# Tuning a nanobody against a Rhizobium toxin

The target is a toxin from Rhizobium, or possibly one domain of it. The binding site combines helical surfaces, which carry both nonpolar and charged side chains, with an N-terminal strand and nearby loops.

Target sequence: MAAYRLTQTADARLSGIYEYSHLTFGEAQADAYLIDLHRIFELLAETPFMGRDCSELGTGLRRILHRRHVAFYRIMPEGVLIVYIIGADQLPEKHLRPDQ

Starting nanobody: QVQLVESGGGLVQPGGSLRLSCAASGFTRHELLVLTMGWFRQAPGQGLEAVAAISLSLGSTYYADSVKGRFTISRDNSKNTLYLQMNSLRAEDTAVYYCAARRGGVSPRADYYDYWGQGTLVTVSS

The two are predicted to dock like this:
Amino acid sequence: MAAYRLTQTADARLSGIYEYSHLTFGEAQADAYLIDLHRIFELLAETPFMGRDCSELGTGLRRILHRRHVAFYRIMPEGVLIVYIIGADQLPEKHLRPDQ
Amino acid sequence: QVQLVESGGGLVQPGGSLRLSCAASGFTRHELLVLTMGWFRQAPGQGLEAVAAISLSLGSTYYADSVKGRFTISRDNSKNTLYLQMNSLRAEDTAVYYCAARRGGVSPRADYYDYWGQGTLVTVSS
């Protein structure tokens, strides 16, 4: 059975995303957004190749854009490991420069 | 501080029923939104076996083949309580049952679960 896991860093980032959403848009919207991310990570665990390859940032690293965030992950034998999450406007510069 | 407290274990005859409960406390709201809770069991002389698990927000479930059709996992969101309804009990269901929790989706792997209760004994015997 495929499952997702989070590194400590990714987990802390989810907490920050929730807190920002709650303060900015209220509890109902923050809840819905976090549940939506959780749902997408469940789908990712079942379909690990749906994200894009990011091997330039680390061997086996992949990424998936969902709404306002990008999750970086690795494929594991029984799912995926979510390594880090950033805002979509924070993509590393070298993702924008394919030759480097 | 996170705590998981099981209750509802006891002695029951084969074919009987029990309902286990697990009260969860100490989780923040964002943790609850992505939490999976489940039941593991350990029979005498055996390793841990995953019994059932449920994603609290998504409702996705896992059941071991040995319990499908006999056991039902559920929750009461208003009380942060997890239940395991065990019907048609058999002698081989005798074990200590543990409530466990993880952030993330359902999984049968015990090493993915970060929080554990103390266990409750279920004995199925004539």

Every structure here is a computed model, and every outcome is a prediction rather than a measurement. Residues are numbered sequentially along each chain, not by an antibody scheme.

At the start, the nanobody's CDR1 loop lies against the target's helices around Y18 and L34, CDR2 meets target I35, H38 and R39, and CDR3 reaches the N-terminal segment. Each trial makes one swap in the parent, the best design so far.

## G104W

Binder G104, in CDR3, only grazes target Y4 and H38. What happens when tryptophan takes its place?

Computed binding goes down, and the parent stays. W104 contacts target Y4, L6, L14, L34, H38 and F41 and hydrogen-bonds to D11, while binder R103 stops packing against D11. Since so much new contact brings no benefit, the loop may depend on glycine's small size or backbone freedom.

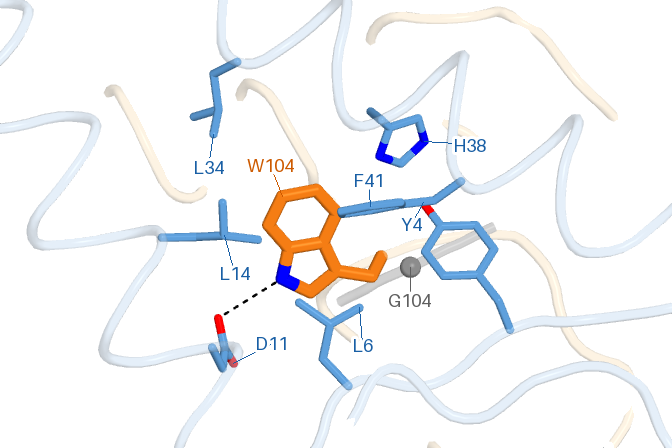
G104W, with the old residue in gray, the new side chain in orange and target residues, including Y4, D11 and F41, in blue. The close-ups each come from a single predicted structure, whose polar contacts are dashed; a bond that most other predictions lack is treated as absent in the text.

## S57L

In CDR2, binder S57 rests against target I35. Does leucine suit that nonpolar neighbor?

The swap is expected to reduce affinity and is dropped. L57 loses target I35 and merely brushes R39, and binder L58 comes off target H38. Leucine may be too large to sit where serine does.

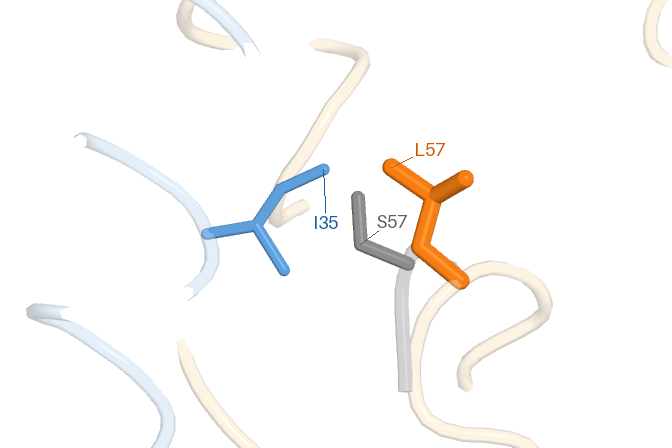
S57L beside target I35.

## H30W

Binder H30, in CDR1, lies against target S15 and Y18 and hydrogen-bonds to S15. How does tryptophan fare here?

It is predicted to be helpful, and H30W joins the parent. W30 keeps those interactions and adds target L14 and L34, although binder R103 loses its packing against target D11. The larger ring probably covers more nonpolar surface while still offering a hydrogen bond.

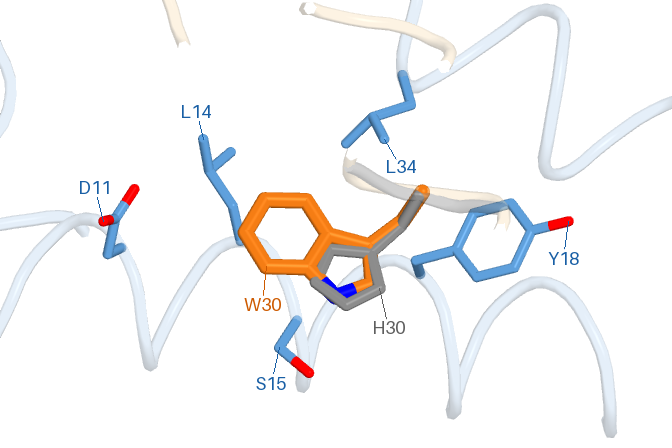
H30W among target D11, L14, S15, Y18 and L34.

## Y112H

In this parent, CDR3 residue Y112 touches target A3 and R5 and hydrogen-bonds to E78. Can histidine do the same job?

Computed binding goes down, so tyrosine stays. H112 retains only the contact with target R5. The shorter side chain seems to give up its other partners without gaining anything in return.

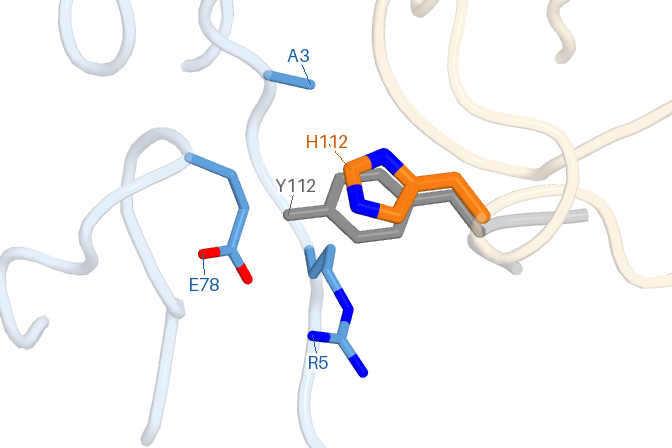
Y112H with target A3, R5 and E78.

## L33F

Binder L33, in CDR1, nestles among target Y18, D31, L34 and I35. What does phenylalanine do in this spot?

It is expected to reduce affinity sharply, and the parent keeps leucine. F33 holds target D31, L34 and I35 but loses Y18, and binder V34 parts from target L34. A plausible cause is that the wide, rigid ring fits poorly against the helices.

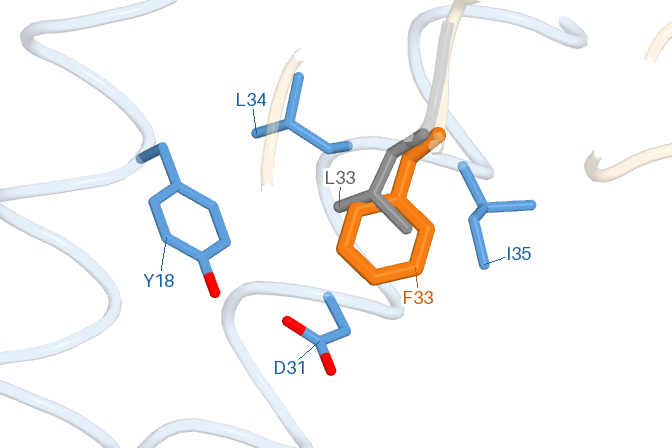
L33F among target Y18, D31, L34 and I35.

## V34I

Next along CDR1, binder V34 contacts target L34 and H38. Does the extra carbon of isoleucine matter?

Computed binding goes up, and the parent becomes H30W+V34I. Binder I34 touches the same target residues, so the contacts alone do not explain the gain. It may fill the space more snugly while keeping valine's branched shape.

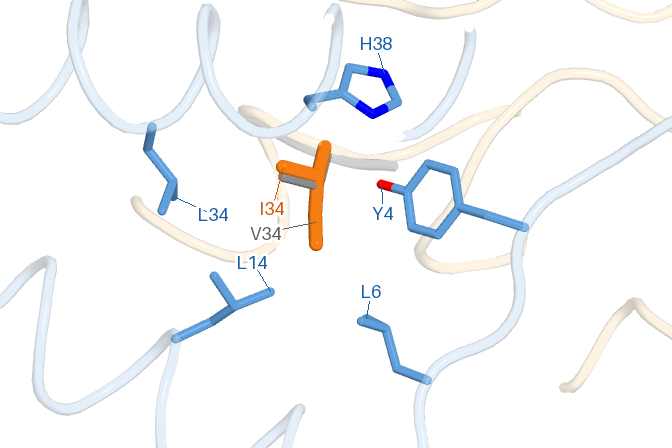
V34I facing target Y4, L6, L14, L34 and H38.

## I34M

Binder I34 now sits against target L34 and H38. What if it becomes the longer, more flexible methionine?

The swap is predicted to be very harmful, and isoleucine remains. M34 keeps both partners and also reaches target Y4, L14 and F41, so lost contact is not the explanation. Perhaps a compact, branched side chain seats CDR1 better and costs less to hold still.

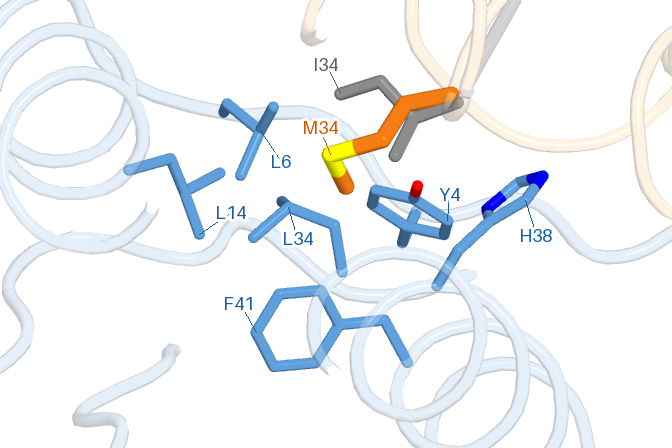
I34M with target Y4, L14, L34, H38 and F41.

## S60T

Binder S60, in CDR2, lies just within reach of target E42. Does threonine change anything?

Computed binding holds about level, and the parent is kept. T60 is just as marginal a neighbor of target E42, which suggests that the added methyl group has little to act on.

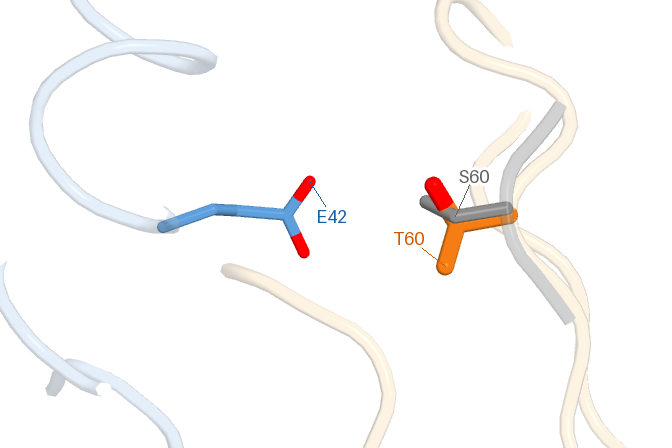
S60T near target E42.

## R103H

Binder R103, in CDR3, forms a salt bridge with target D11. Can histidine stand in for it?

The swap is predicted to be harmless, though with no clear gain it is not adopted. H103 hydrogen-bonds to target D11, while binder W30 loses a contact it makes with D11 in the parent. One polar link apparently substitutes for the other.

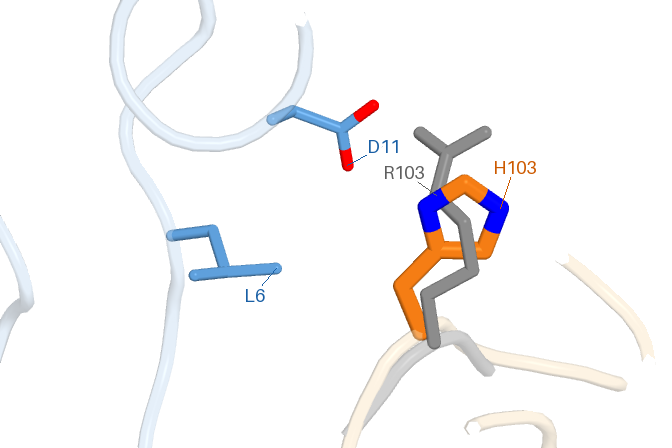
R103H with target L6 and D11.

## L58G

In CDR2, binder L58 lies across target H38, R39 and E42. What follows from removing its side chain?

Computed binding goes down steeply, so leucine stays. G58 makes no lasting target contact. Binder S55 also loses its hydrogen bond to target H38, and binder R29 and W30 come away from target Y18 and D11, respectively. Such scattered losses suggest that L58 helps position the whole nanobody.

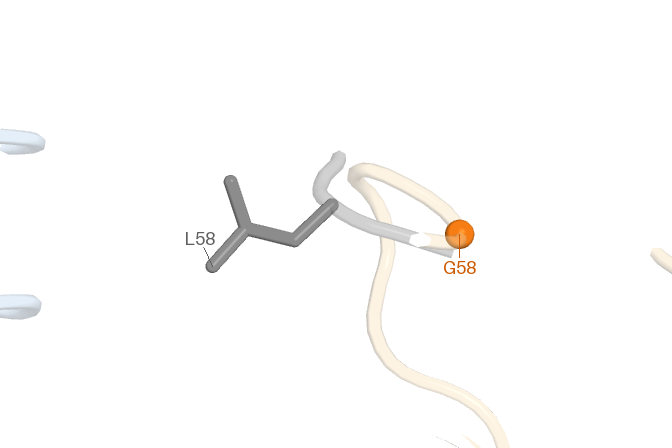
L58G, with the old binder laid onto the new pose and no target residue near enough to draw.

## R102D

Binder R102, in CDR3, hydrogen-bonds to the backbone of target Y4, next to the target's positive R5. How does reversing its charge play out?

It is expected to reduce affinity, and arginine is retained. D102 finds no stable partner, not even target R5. Binder G105 gains a backbone hydrogen bond with target Y4, but binder W30 loses its bond to target S15. Aspartate probably lacks the reach, and its side chain cannot donate a hydrogen bond as arginine's does.

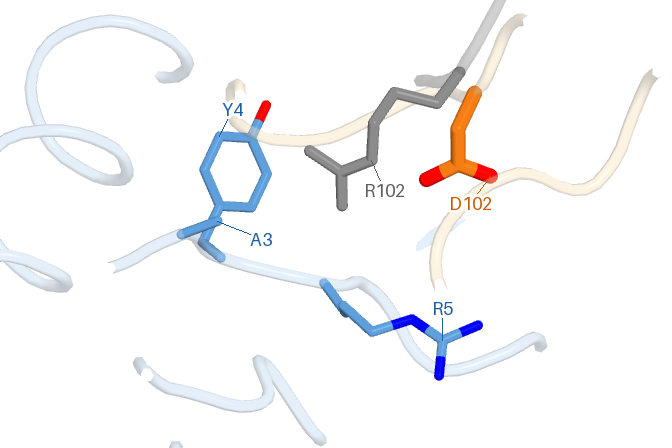
R102D beside target A3, Y4 and R5.

## G104H

Binder G104 still only skims target Y4 and H38. How does histidine, smaller and more polar than tryptophan, behave there?

It is predicted to be very harmful, and glycine stays. H104 meets target Y4 and L6 and hydrogen-bonds to D11. Meanwhile binder R29 loses target Y18, and binder W30 loses target D11 and L14. The new CDR3 contacts seem to come at CDR1's expense.

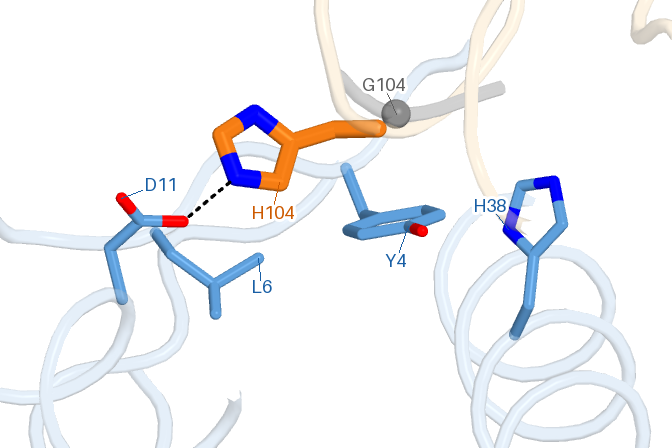
G104H among target Y4, L6, D11 and H38.

## I34H

Binder I34 leans on target L34 and H38. Does a polar ring suit these neighbors?

Computed binding goes far down, and the swap is discarded. H34 keeps only target H38. Binder W30 loses target L14, L34 and the hydrogen bond to S15, and binder R102 ends up near the like charge of target R5. Histidine likely mismatches this largely nonpolar patch and unsettles CDR1.

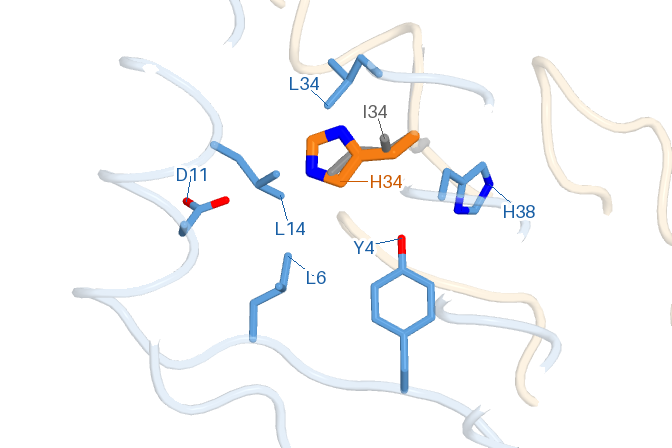
I34H with target Y4, L6, D11, L14, L34 and H38.

## Y112D

Binder Y112 rests on target A3 and R5. What comes of trading its ring for a negative charge?

Expected affinity is about unchanged, and the parent stands. D112 loses target A3 but forms a salt bridge and a backbone hydrogen bond with R5. Binder R109 gains hydrogen bonds to the backbone of target M1 and E78, while binder R102 comes close to the similarly charged target R5. The gains and costs plausibly cancel.

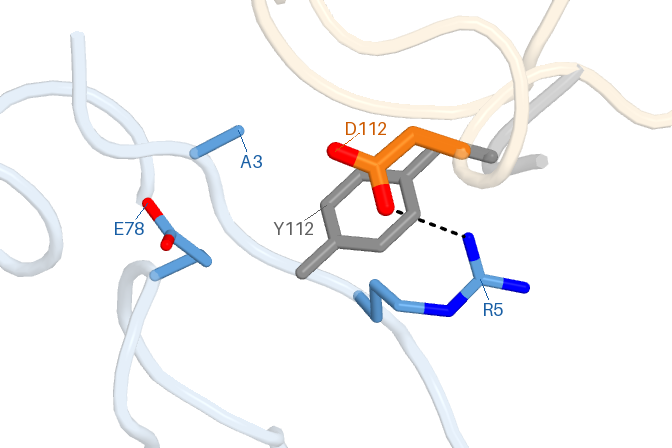
Y112D beside target A3, R5 and E78.

## G104A

Binder G104 has only glancing contact with target Y4 and H38. Is there room for alanine's methyl group?

The swap is predicted to be harmful and is not kept. A104 touches target Y4, but binder R29 again loses target Y18, and binder W30 loses target D11 and L14. With small and large replacements both faring worse, the loop probably needs a conformation or close approach that glycine allows.

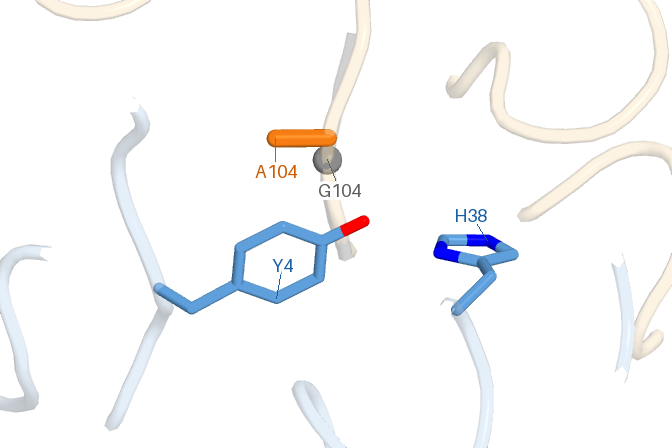
G104A near target Y4 and H38.

## G105Y

Its CDR3 neighbor G105 lightly brushes target Y4, H38 and E42. Can tyrosine make more of those residues?

Computed binding goes down greatly, and the parent is unchanged. The model cannot place this variant reliably, so there are no new contacts to interpret. The ring may simply not fit where the loop passes the target.

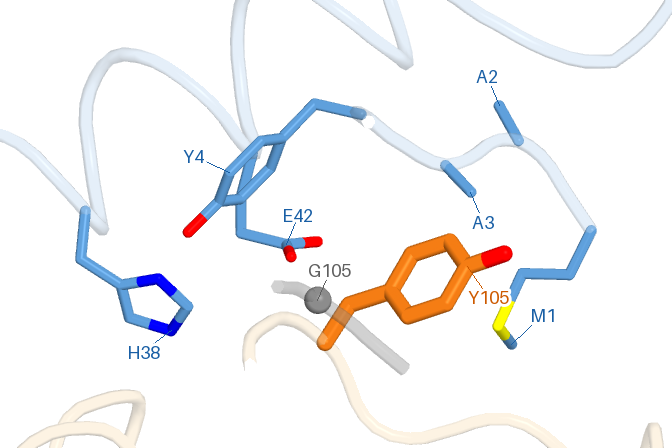
G105Y with target M1, Y4, H38 and E42.

## L33T

Back in CDR1, binder L33 contacts target Y18, D31, L34 and I35. What does the smaller, more polar threonine do?

It is predicted to be harmless, but does not displace the parent. T33 keeps all those partners except Y18, while binder W30 loses target D11 and binder I34 loses target L34. Phenylalanine sheds similar contacts and fares far worse, which points to its bulk as the likelier problem.

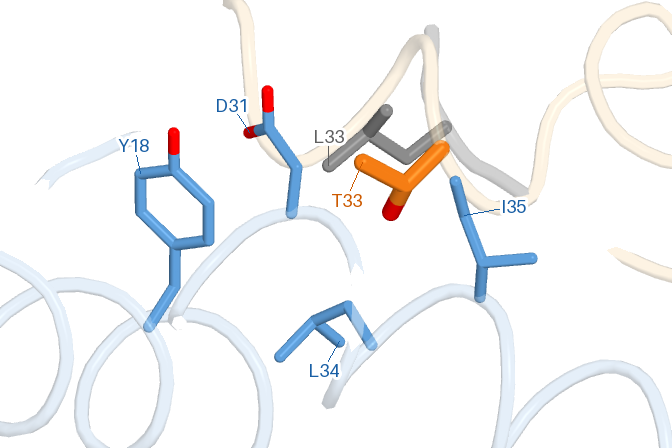
L33T among target Y18, D31, L34 and I35.

## R103Y

Binder R103 pairs its charge with target D11. Can tyrosine, also a hydrogen-bond donor, take over?

The swap is expected to reduce affinity severely, and arginine stays. No dependable binding arrangement emerges, so contacts cannot explain the result. Since histidine is tolerated, tyrosine's size or geometry is a likelier cause than the loss of charge.

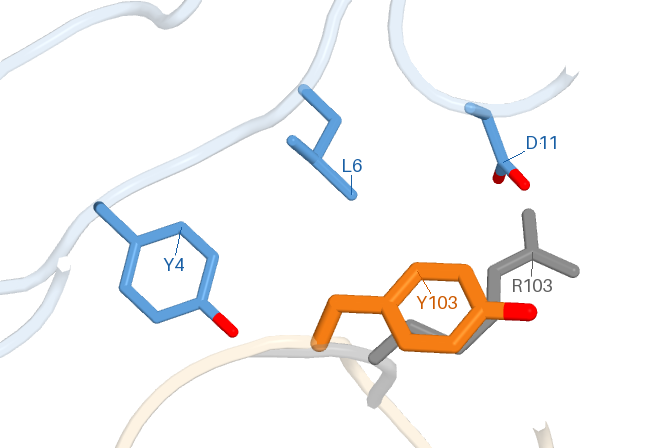
R103Y with target Y4, L6 and D11.

## The resulting design

The best design is H30W+V34I, whose predicted binding is far better than that of the starting nanobody and whose interface is modeled with confidence.

Final sequence: QVQLVESGGGLVQPGGSLRLSCAASGFTRWELLILTMGWFRQAPGQGLEAVAAISLSLGSTYYADSVKGRFTISRDNSKNTLYLQMNSLRAEDTAVYYCAARRGGVSPRADYYDYWGQGTLVTVSS

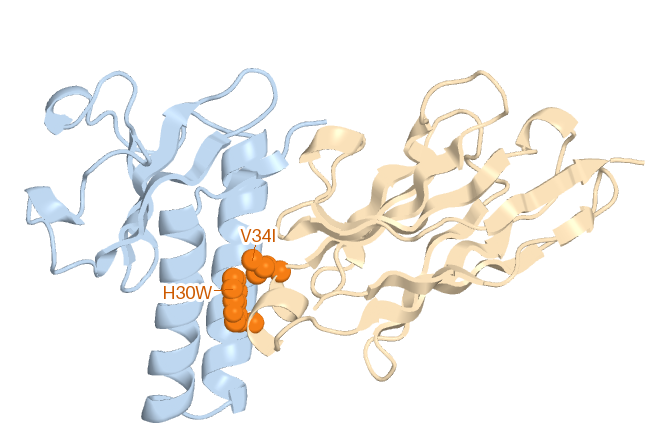
The final complex, with the target in pale blue, the binder in pale orange and the side chains changed by H30W+V34I as orange spheres.

## What this target wants from a binder

The predictions favor a closely fitted, mostly nonpolar CDR1 against the target's helices. Tryptophan at binder position 30 covers target L14, Y18 and L34 while hydrogen-bonding to S15. Binder position 34 does best with isoleucine against target L34 and H38, and position 33 accepts leucine or threonine. In CDR2, they favor a small serine at 57 beside a leucine at 58 that spans target H38, R39 and E42.

In CDR3, the predictions favor glycine at 104 and 105, flanked by polar links: arginine at 102 for the backbone of target Y4, and arginine or histidine at 103 for target D11. Binder position 112 can meet target R5 with either tyrosine or aspartate. Binder R29 and R109 form salt bridges with target D31 and E78, respectively, though no trial tests them.

The models argue against phenylalanine at binder position 33, methionine or histidine at 34, leucine at 57, glycine at 58, aspartate at 102, tyrosine at 103 or 105, histidine at 112, and every side chain tried at 104. Touching more of this target does not by itself raise predicted affinity, so judge each swap by its fit and by what happens to the rest of the interface.